# Reading an antibody's interface with a DUF2187 protein

The starting design is an antibody Fv whose heavy and light chains both rest against the target, a DUF2187 domain-containing protein from Lactobacillaceae.

Target sequence: MAELHVGDVVTAKKFGPFEHDFGGELEKVYENSALVLIDDYNDGDSMTVSEMNRRAVVKNDDITVIKAAPVPEPDPEEETDEDDDKK

Starting design: VH: QVQLVQSGAEVKKPGASVKVSCKASGYTSTSPSINWVRQAPRQGLEWMGMIYLNSGRTRYAQKFKDRVTMTRDTSTSTVYMELSSLRSEDTAVYYCARETWTPEGLRMDYWGQGTLVTVSS VL: DIVMTQTPLSLSVTPGQPASISCRSSESLVYSNGNTALYWYLHKPGQPPQLLIYLASNRFSGVPDRFSGSGSGTDFTLKISRVEAEDVGVYYCMQDFHYLLTFGGGTKVEIK

Folding the sequences together gives this model.
Amino acid sequence: MAELHVGDVVTAKKFGPFEHDFGGELEKVYENSALVLIDDYNDGDSMTVSEMNRRAVVKNDDITVIKAAPVPEPDPEEETDEDDDKK
Amino acid sequence: QVQLVQSGAEVKKPGASVKVSCKASGYTSTSPSINWVRQAPRQGLEWMGMIYLNSGRTRYAQKFKDRVTMTRDTSTSTVYMELSSLRSEDTAVYYCARETWTPEGLRMDYWGQGTLVTVSS
Amino acid sequence: DIVMTQTPLSLSVTPGQPASISCRSSESLVYSNGNTALYWYLHKPGQPPQLLIYLASNRFSGVPDRFSGSGSGTDFTLKISRVEAEDVGVYYCMQDFHYLLTFGGGTKVEIK
Repeated sequence: MAELHVGDVVTAKKFGPFEHDFGGELEKVYENSALVLIDDYNDGDSMTVSEMNRRAVVKNDDITVIKAAPVPEPDPEEETDEDDDKK
Repeated sequence: QVQLVQSGAEVKKPGASVKVSCKASGYTSTSPSINWVRQAPRQGLEWMGMIYLNSGRTRYAQKFKDRVTMTRDTSTSTVYMELSSLRSEDTAVYYCARETWTPEGLRMDYWGQGTLVTVSS
Repeated sequence: DIVMTQTPLSLSVTPGQPASISCRSSESLVYSNGNTALYWYLHKPGQPPQLLIYLASNRFSGVPDRFSGSGSGTDFTLKISRVEAEDVGVYYCMQDFHYLLTFGGGTKVEIK
């Protein structure tokens, strides 16, 4: 099974206030979701992106990796979160 | 139809800097990044780095990290690549290329016409 | 960095005959979704590189069906079923699996 890693470039299915799918880089990886730093989005979603401070938590099933991080570099806080099953 | 138009050829002396522009038109609603690739005479293609047009975030190849700066102007859909401390081995054709998001993934499908930069004493 | 090794360095091909170019990566290029981050470009003098094949086996729009890509993991092949005069140039494989894109060294194809 392939895992998500901090630094992966991904696309995410639209949800909630988003009218279109979007893309970005993973800032944190949780047990069943990941935090996407949004880099690529439809202009119609620009206000939503701004209101969410360019970040969205997306379920793993709605994430597609399009570039894998060259070396998974654990964020000290995110590495702790990945190893914590309560998430 | 997406088009990438680059600025014209330049001649520079060693130690100078060059700034090449790349203007995108005919954009779709998704445009994840613009990449810069060069080719020196009698050499292969070499990736230099990329910039996301919307966020302005960049990634640089280690070889160029200390000398390259990529920027963008979202109002004109233009990205810029500046290479400083030029050397004769920086003589090359510099290309910008757009990565396009598709349902299958990203691909570099649209390339600018190239900009010849000549560095000579 | 992922090293991309192409063979052969050059090919001289009789028009109408097949050609085959190999590319090997130092690491697997397969994503968890099954996609393979391997691309083929043709670079003709005086023109920008042209995308031929994306994600190992998909022909880009407008590319003739005589071009095909295959392989997975670390071993990839570009085939031209019948080489034509317009196919002359340098062919490059490229990986886009990591942030740091790398190209193969190129394979020059010319007509005998």

Every structure here is computed, so each binding effect is a prediction rather than a measurement. Numbering runs sequentially along each chain and follows no antibody scheme.

The heavy chain covers an acidic patch. In CDR-H2, Arg57 forms salt bridges with target Glu25 and Asp39, while heavy Arg59 also pairs with Glu25. The light chain lies along target Val65 to Pro70. The chains meet at target Lys67, which pairs with heavy Glu99 and light Asp96.

Each variant is built on the best design so far, called the template, and compared with it.

## 1. Light L100P

The likely effect of light L100P is that binding gets much stronger. Neither leucine nor proline keeps steady contact with the target from this CDR-L3 position, so the gain appears indirect. Proline restricts the backbone and may favor a useful loop shape.

Elsewhere, heavy Trp101 and Ser29 gain hydrogen bonds to target Asp40 and Asn42 respectively, while light Tyr99 stops resting against target Val9 and Pro70. This variant becomes the template.

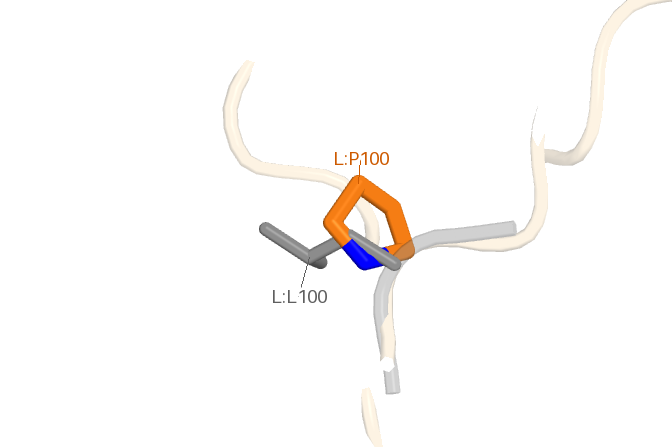
Light L100P, with no target residue near enough to draw; close-ups show the old side chain in gray, the new in orange and target residues in blue. Each close-up shows one of several predicted models, with close polar atoms joined by dashes; a bond that most other predictions lack is treated as absent in the text.

## 2. Light Y31N/D96N

Light Y31N/D96N is predicted to render the antibody more potent at binding the target. Tyr31 in CDR-L1 lies against target Ile66 and hydrogen-bonds to its backbone, while Asp96 in CDR-L3 pairs with target Lys67. Both asparagines only graze this stretch, but light Tyr99 gains a hydrogen bond to Lys67.

That rearrangement may outweigh the lost contacts, though neither replacement can be credited alone. Both carry forward.

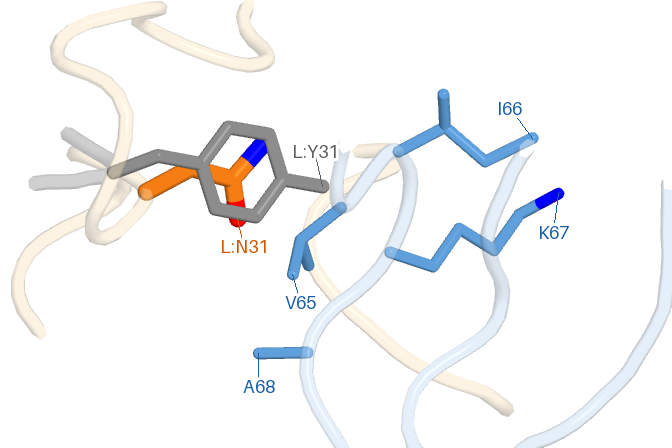
Light Y31N beside target Val65, Ile66, Lys67 and Ala68.

## 3. Light L101P

It seems that light L101P, placed in the template, is unfavorable to predicted binding. Leucine and proline alike only brush target Lys67 from CDR-L3, yet the antibody shifts, and heavy Ser55 and Arg57 lose their packing against target Asp39. A second consecutive proline may bend the loop enough to disturb the wider fit. The template stays.

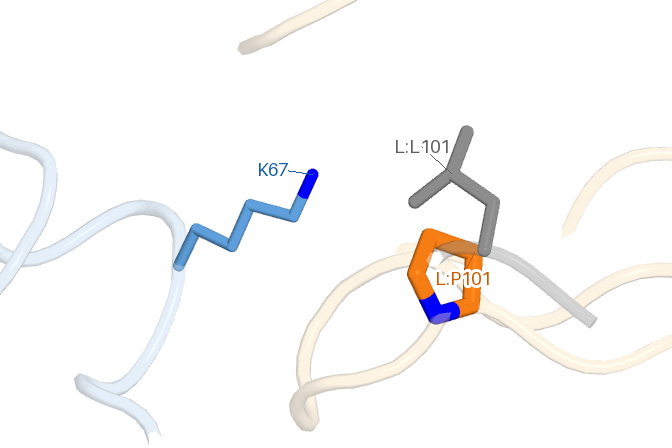
Light L101P near target Lys67.

## 4. Heavy T30M

In the heavy T30M variant, the modeled interaction with the target is preserved at about the same strength. Threonine in CDR-H1 hardly reaches target Asp40 and Asn42, whereas methionine lies against Asp21 and Asp40. A nonpolar side chain probably gains little from such charged neighbors. The template keeps threonine.

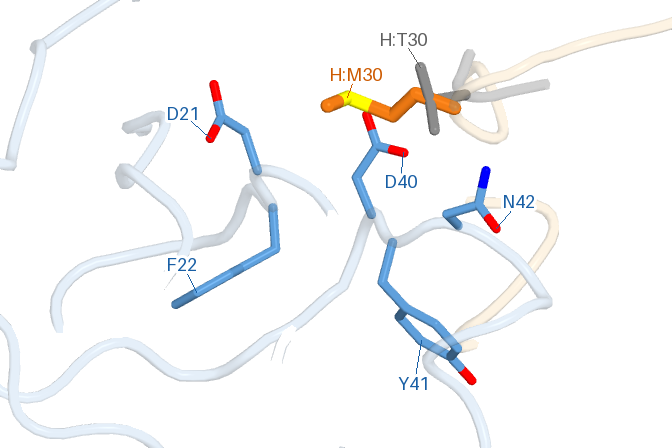
Heavy T30M with target Asp21, Phe22, Asp40, Tyr41 and Asn42.

## 5. Heavy E99M/light Y99I

The heavy E99M/light Y99I change seems to hurt predicted binding badly. In the template, heavy Glu99 in CDR-H3 forms a salt bridge with target Lys67, while light Tyr99 leans on that lysine and hydrogen-bonds to it. Methionine and isoleucine side chains cannot supply those polar interactions.

The variant cannot be placed reliably on the target, so its contacts are unknown and the blame cannot be divided. Neither replacement is kept.

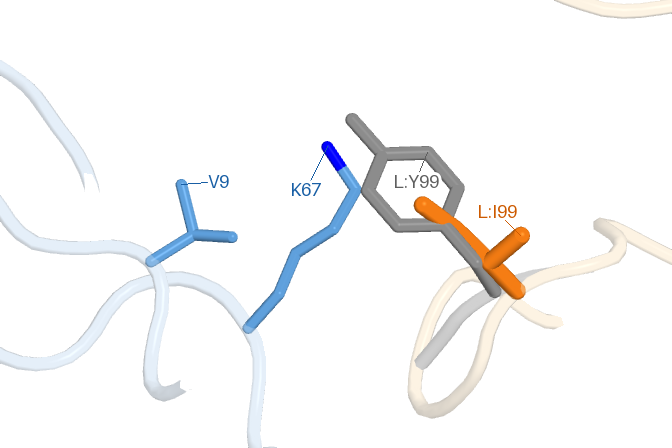
Light Y99I, laid onto the template's pose, with target Val9 and Lys67.

## 6. Heavy R57Y

By the model's reckoning, the heavy R57Y variant is about as good a binder as the template. Arginine pairs with target Glu25 and Asp39 and touches Leu37, but it also sits near the positive charge of target Arg54. Tyrosine gives up the salt bridges and rests against Asp39.

Relief from repulsion may offset that loss, as may new contacts from heavy Asn54 to target Asp43 and heavy Trp101 to target Ile66. Arginine stays.

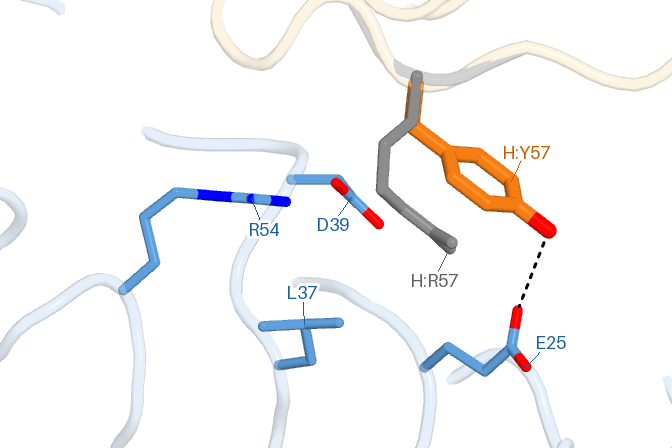
Heavy R57Y among target Glu25, Leu37, Asp39 and Arg54.

## 7. Heavy N54F/L106F

The expected effect of heavy N54F/L106F is much weaker binding. Asn54 in CDR-H2 hydrogen-bonds to the backbone of target Tyr41. Phenylalanine touches Tyr41 and Asp43 but cannot make that bond. In CDR-H3, Phe106 retains leucine's contacts with target Ile66 and Lys67 and also reaches Val9.

The lost bond or the added bulk could be responsible, and this pairing cannot separate them. Both replacements are dropped.

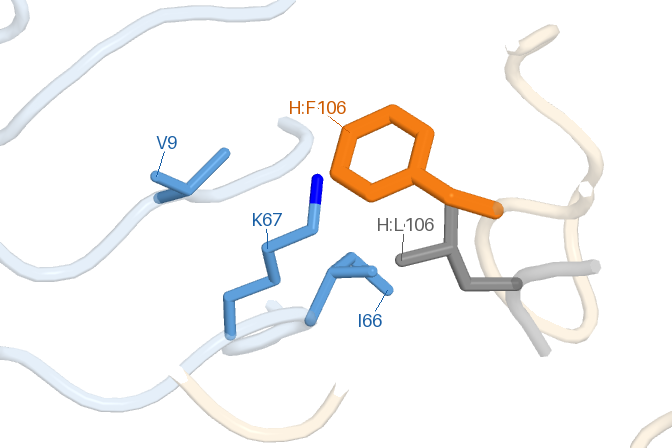
Heavy L106F with target Val9, Ile66 and Lys67.

## 8. Heavy E99W

Heavy E99W renders the antibody far less potent at binding, according to the prediction. Tryptophan removes the charge that pairs with target Lys67 and adds a large ring, and no dependable bound arrangement emerges. This time the replacement stands alone, which suggests that glutamate's charge, its smaller size or both matter greatly. The template is unchanged.

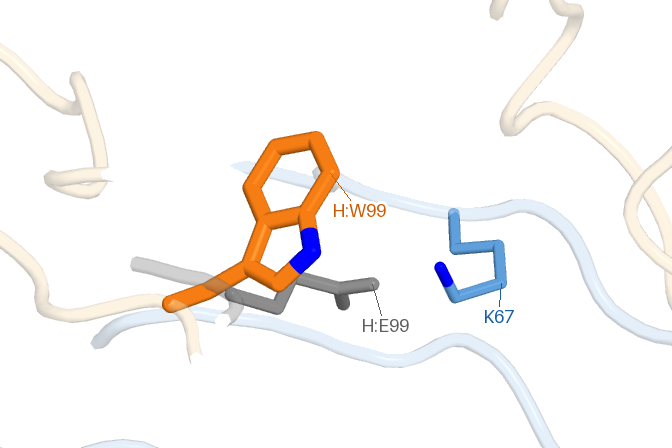
Heavy E99W beside target Lys67.

## 9. Heavy P32Y/light N33I

Placed in the template, heavy P32Y/light N33I appears strongly unfavorable to computed binding. In CDR-H1, tyrosine only skims target Asp40, just as proline does. In CDR-L1, isoleucine trades asparagine's hydrogen bond to the backbone of target Val65 for contact with Thr64.

New contacts elsewhere, including a hydrogen bond from light Asn96 to target Lys67, do not rescue the variant. The contacts leave the cause unclear, and neither replacement is kept.

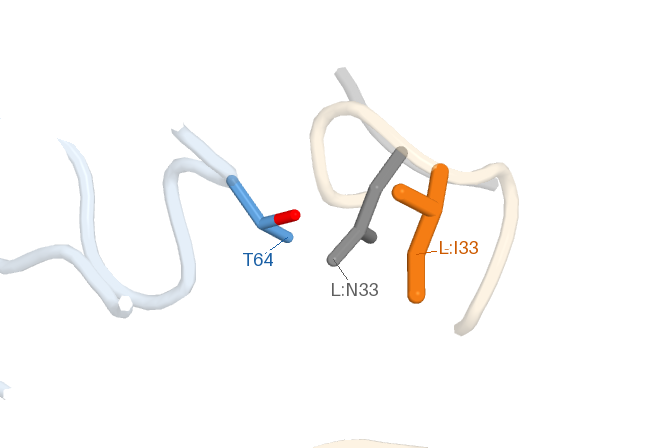
Light N33I near target Thr64, with the template laid onto the variant's pose.

## 10. Heavy E99Y/light N33L

In the heavy E99Y/light N33L variant, the predicted interaction is greatly weakened. Tyrosine cannot reproduce glutamate's salt bridge to target Lys67, and leucine lacks the amide that bonds to the backbone of target Val65. The bound position is too uncertain to inspect. Losing heavy Glu99 may be explanation enough, although the light replacement could contribute. The template stands.

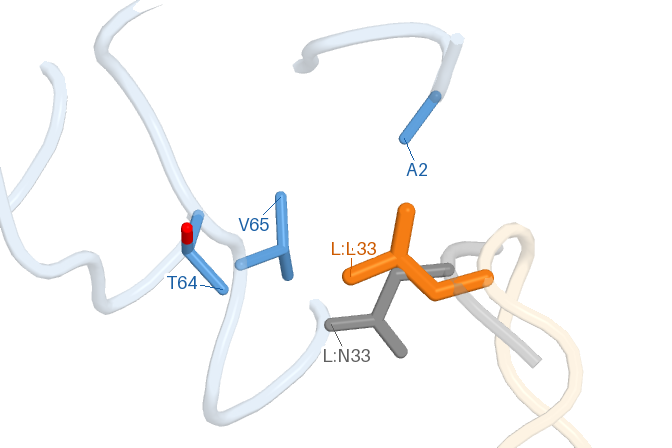
Light N33L, laid onto the template's pose, with target Ala2, Thr64 and Val65.

## 11. Light N31L

The light N31L change seems to help modeled binding. Where asparagine makes only glancing contact with target Ile66, Lys67 and Ala68, leucine settles against Ile66 and Lys67. Isoleucine and the hydrocarbon stem of lysine offer a nonpolar surface that plausibly suits leucine better than a polar amide. This variant becomes the template.

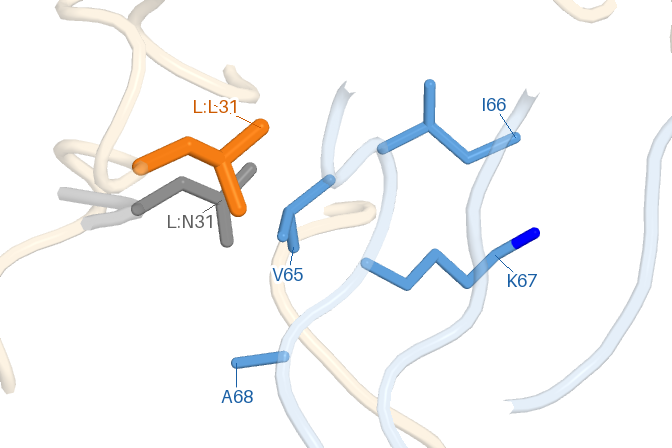
Light N31L alongside target Val65, Ile66, Lys67 and Ala68.

## 12. Heavy P32G

By the model's estimate, the heavy P32G variant binds about as well as the template. Proline scarcely meets target Asp40, while glycine forms a backbone hydrogen bond to it. Glycine also makes a loop more flexible, and the cost of ordering it may cancel the benefit. Proline stays.

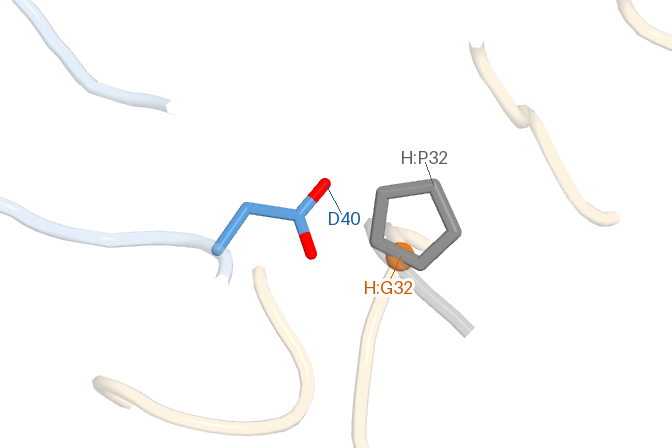
Heavy P32G next to target Asp40.

## 13. Heavy E99W/light Y99K

The predicted effect of heavy E99W/light Y99K is that binding gets much weaker. Both original residues hold target Lys67, and the replacements remove an attractive charge while potentially adding a repulsive one. No trustworthy placement results. Since heavy E99W is very damaging alone, the new lysine's own effect is unknown. Neither carries forward.

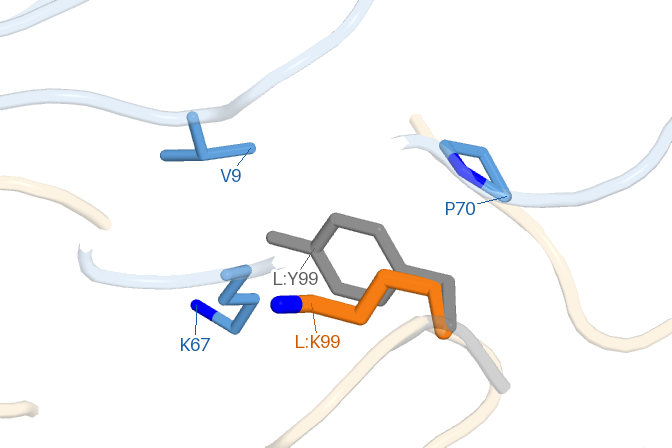
Light Y99K, laid onto the template's pose, with target Val9, Lys67 and Pro70.

## 14. Light L101D

Light L101D is expected to render the antibody less potent at binding. Unlike leucine, which only grazes target Lys67, aspartate forms a salt bridge with it. However, heavy Glu99 loses its own bridge to that lysine, and heavy Tyr52 and Trp101 lose packing against target Asp40 and Asp21 respectively. The new acid appears to compete for a partner that is already well served. The template keeps leucine.

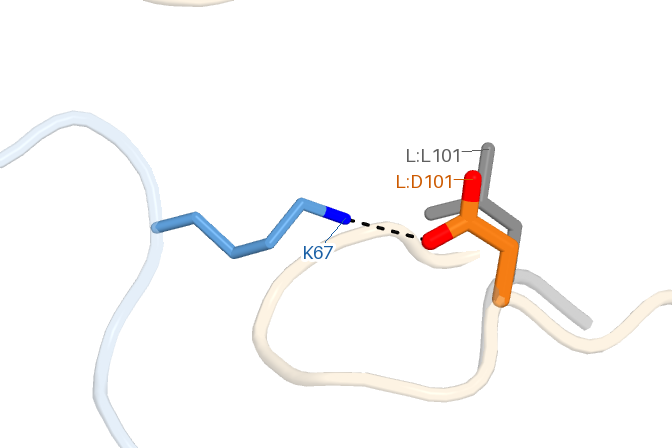
Light L101D beside target Lys67.

## 15. Heavy P32G/light L101F

It seems that heavy P32G/light L101F is largely inconsequential for predicted binding. Glycine again turns proline's slight contact with target Asp40 into a backbone hydrogen bond, and phenylalanine lies more fully against target Lys67 than leucine does. Because heavy P32G alone is about neutral, the ring probably adds little. Neither is adopted.

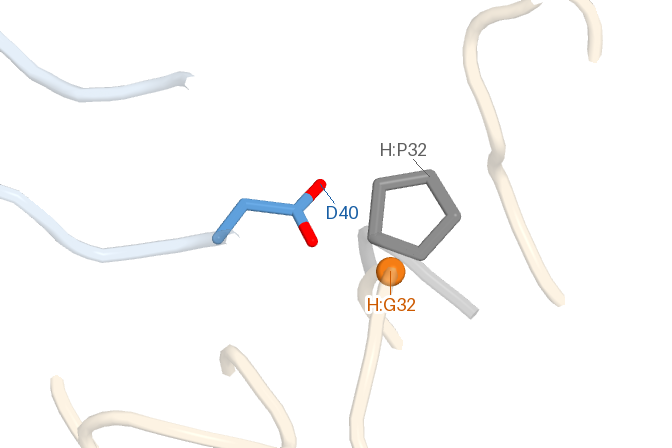
Heavy P32G from the paired variant, with target Asp40.

## What this target wants

The best design is variant 11, which differs from the start by light Y31L/D96N/L100P. It is predicted to bind far better than the start, and its interface is modeled with confidence.

Final design: VH: QVQLVQSGAEVKKPGASVKVSCKASGYTSTSPSINWVRQAPRQGLEWMGMIYLNSGRTRYAQKFKDRVTMTRDTSTSTVYMELSSLRSEDTAVYYCARETWTPEGLRMDYWGQGTLVTVSS VL: DIVMTQTPLSLSVTPGQPASISCRSSESLVLSNGNTALYWYLHKPGQPPQLLIYLASNRFSGVPDRFSGSGSGTDFTLKISRVEAEDVGVYYCMQNFHYPLTFGGGTKVEIK

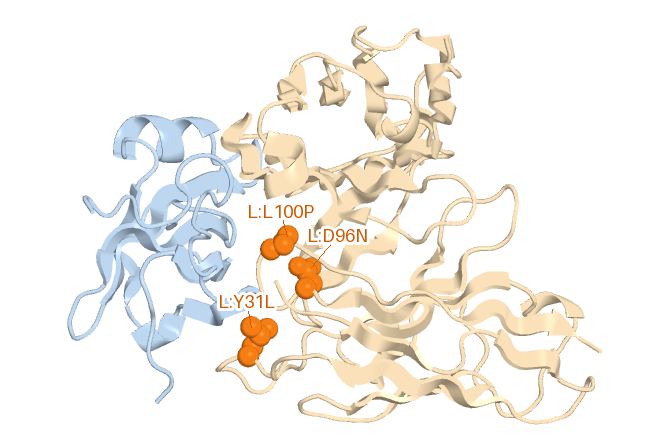
The final complex, with the target in pale blue, the binder in pale orange and side chains that differ from the start as orange spheres.

Above all, the predictions favor a well-arranged site for target Lys67. Heavy Glu99 supplies the negative charge, light Tyr99 adds a ring and a hydrogen bond, and leucines at light 31 and heavy 106 cover the lysine and neighboring Ile66. Proline is favored at light 100, probably for loop shape.

Across the acidic patch, the favored design is rich in hydrogen-bond donors and positive charge. Heavy Asn54, Ser55 and Trp101 bond to the target's Tyr41 backbone, Asp39 and Asp40 respectively. Heavy Arg57 and Arg59 pair with target Glu25, although tyrosine serves about as well at heavy 57.

The predictions argue against replacing heavy Glu99 with a bulky or nonpolar residue, and against proline or aspartate at light 101. Heavy N54F/L106F and heavy P32Y/light N33I are disfavored as pairs. Extra contact at heavy 30, heavy 32 or light 101 brings no predicted gain, so preserving the network around Lys67 comes first.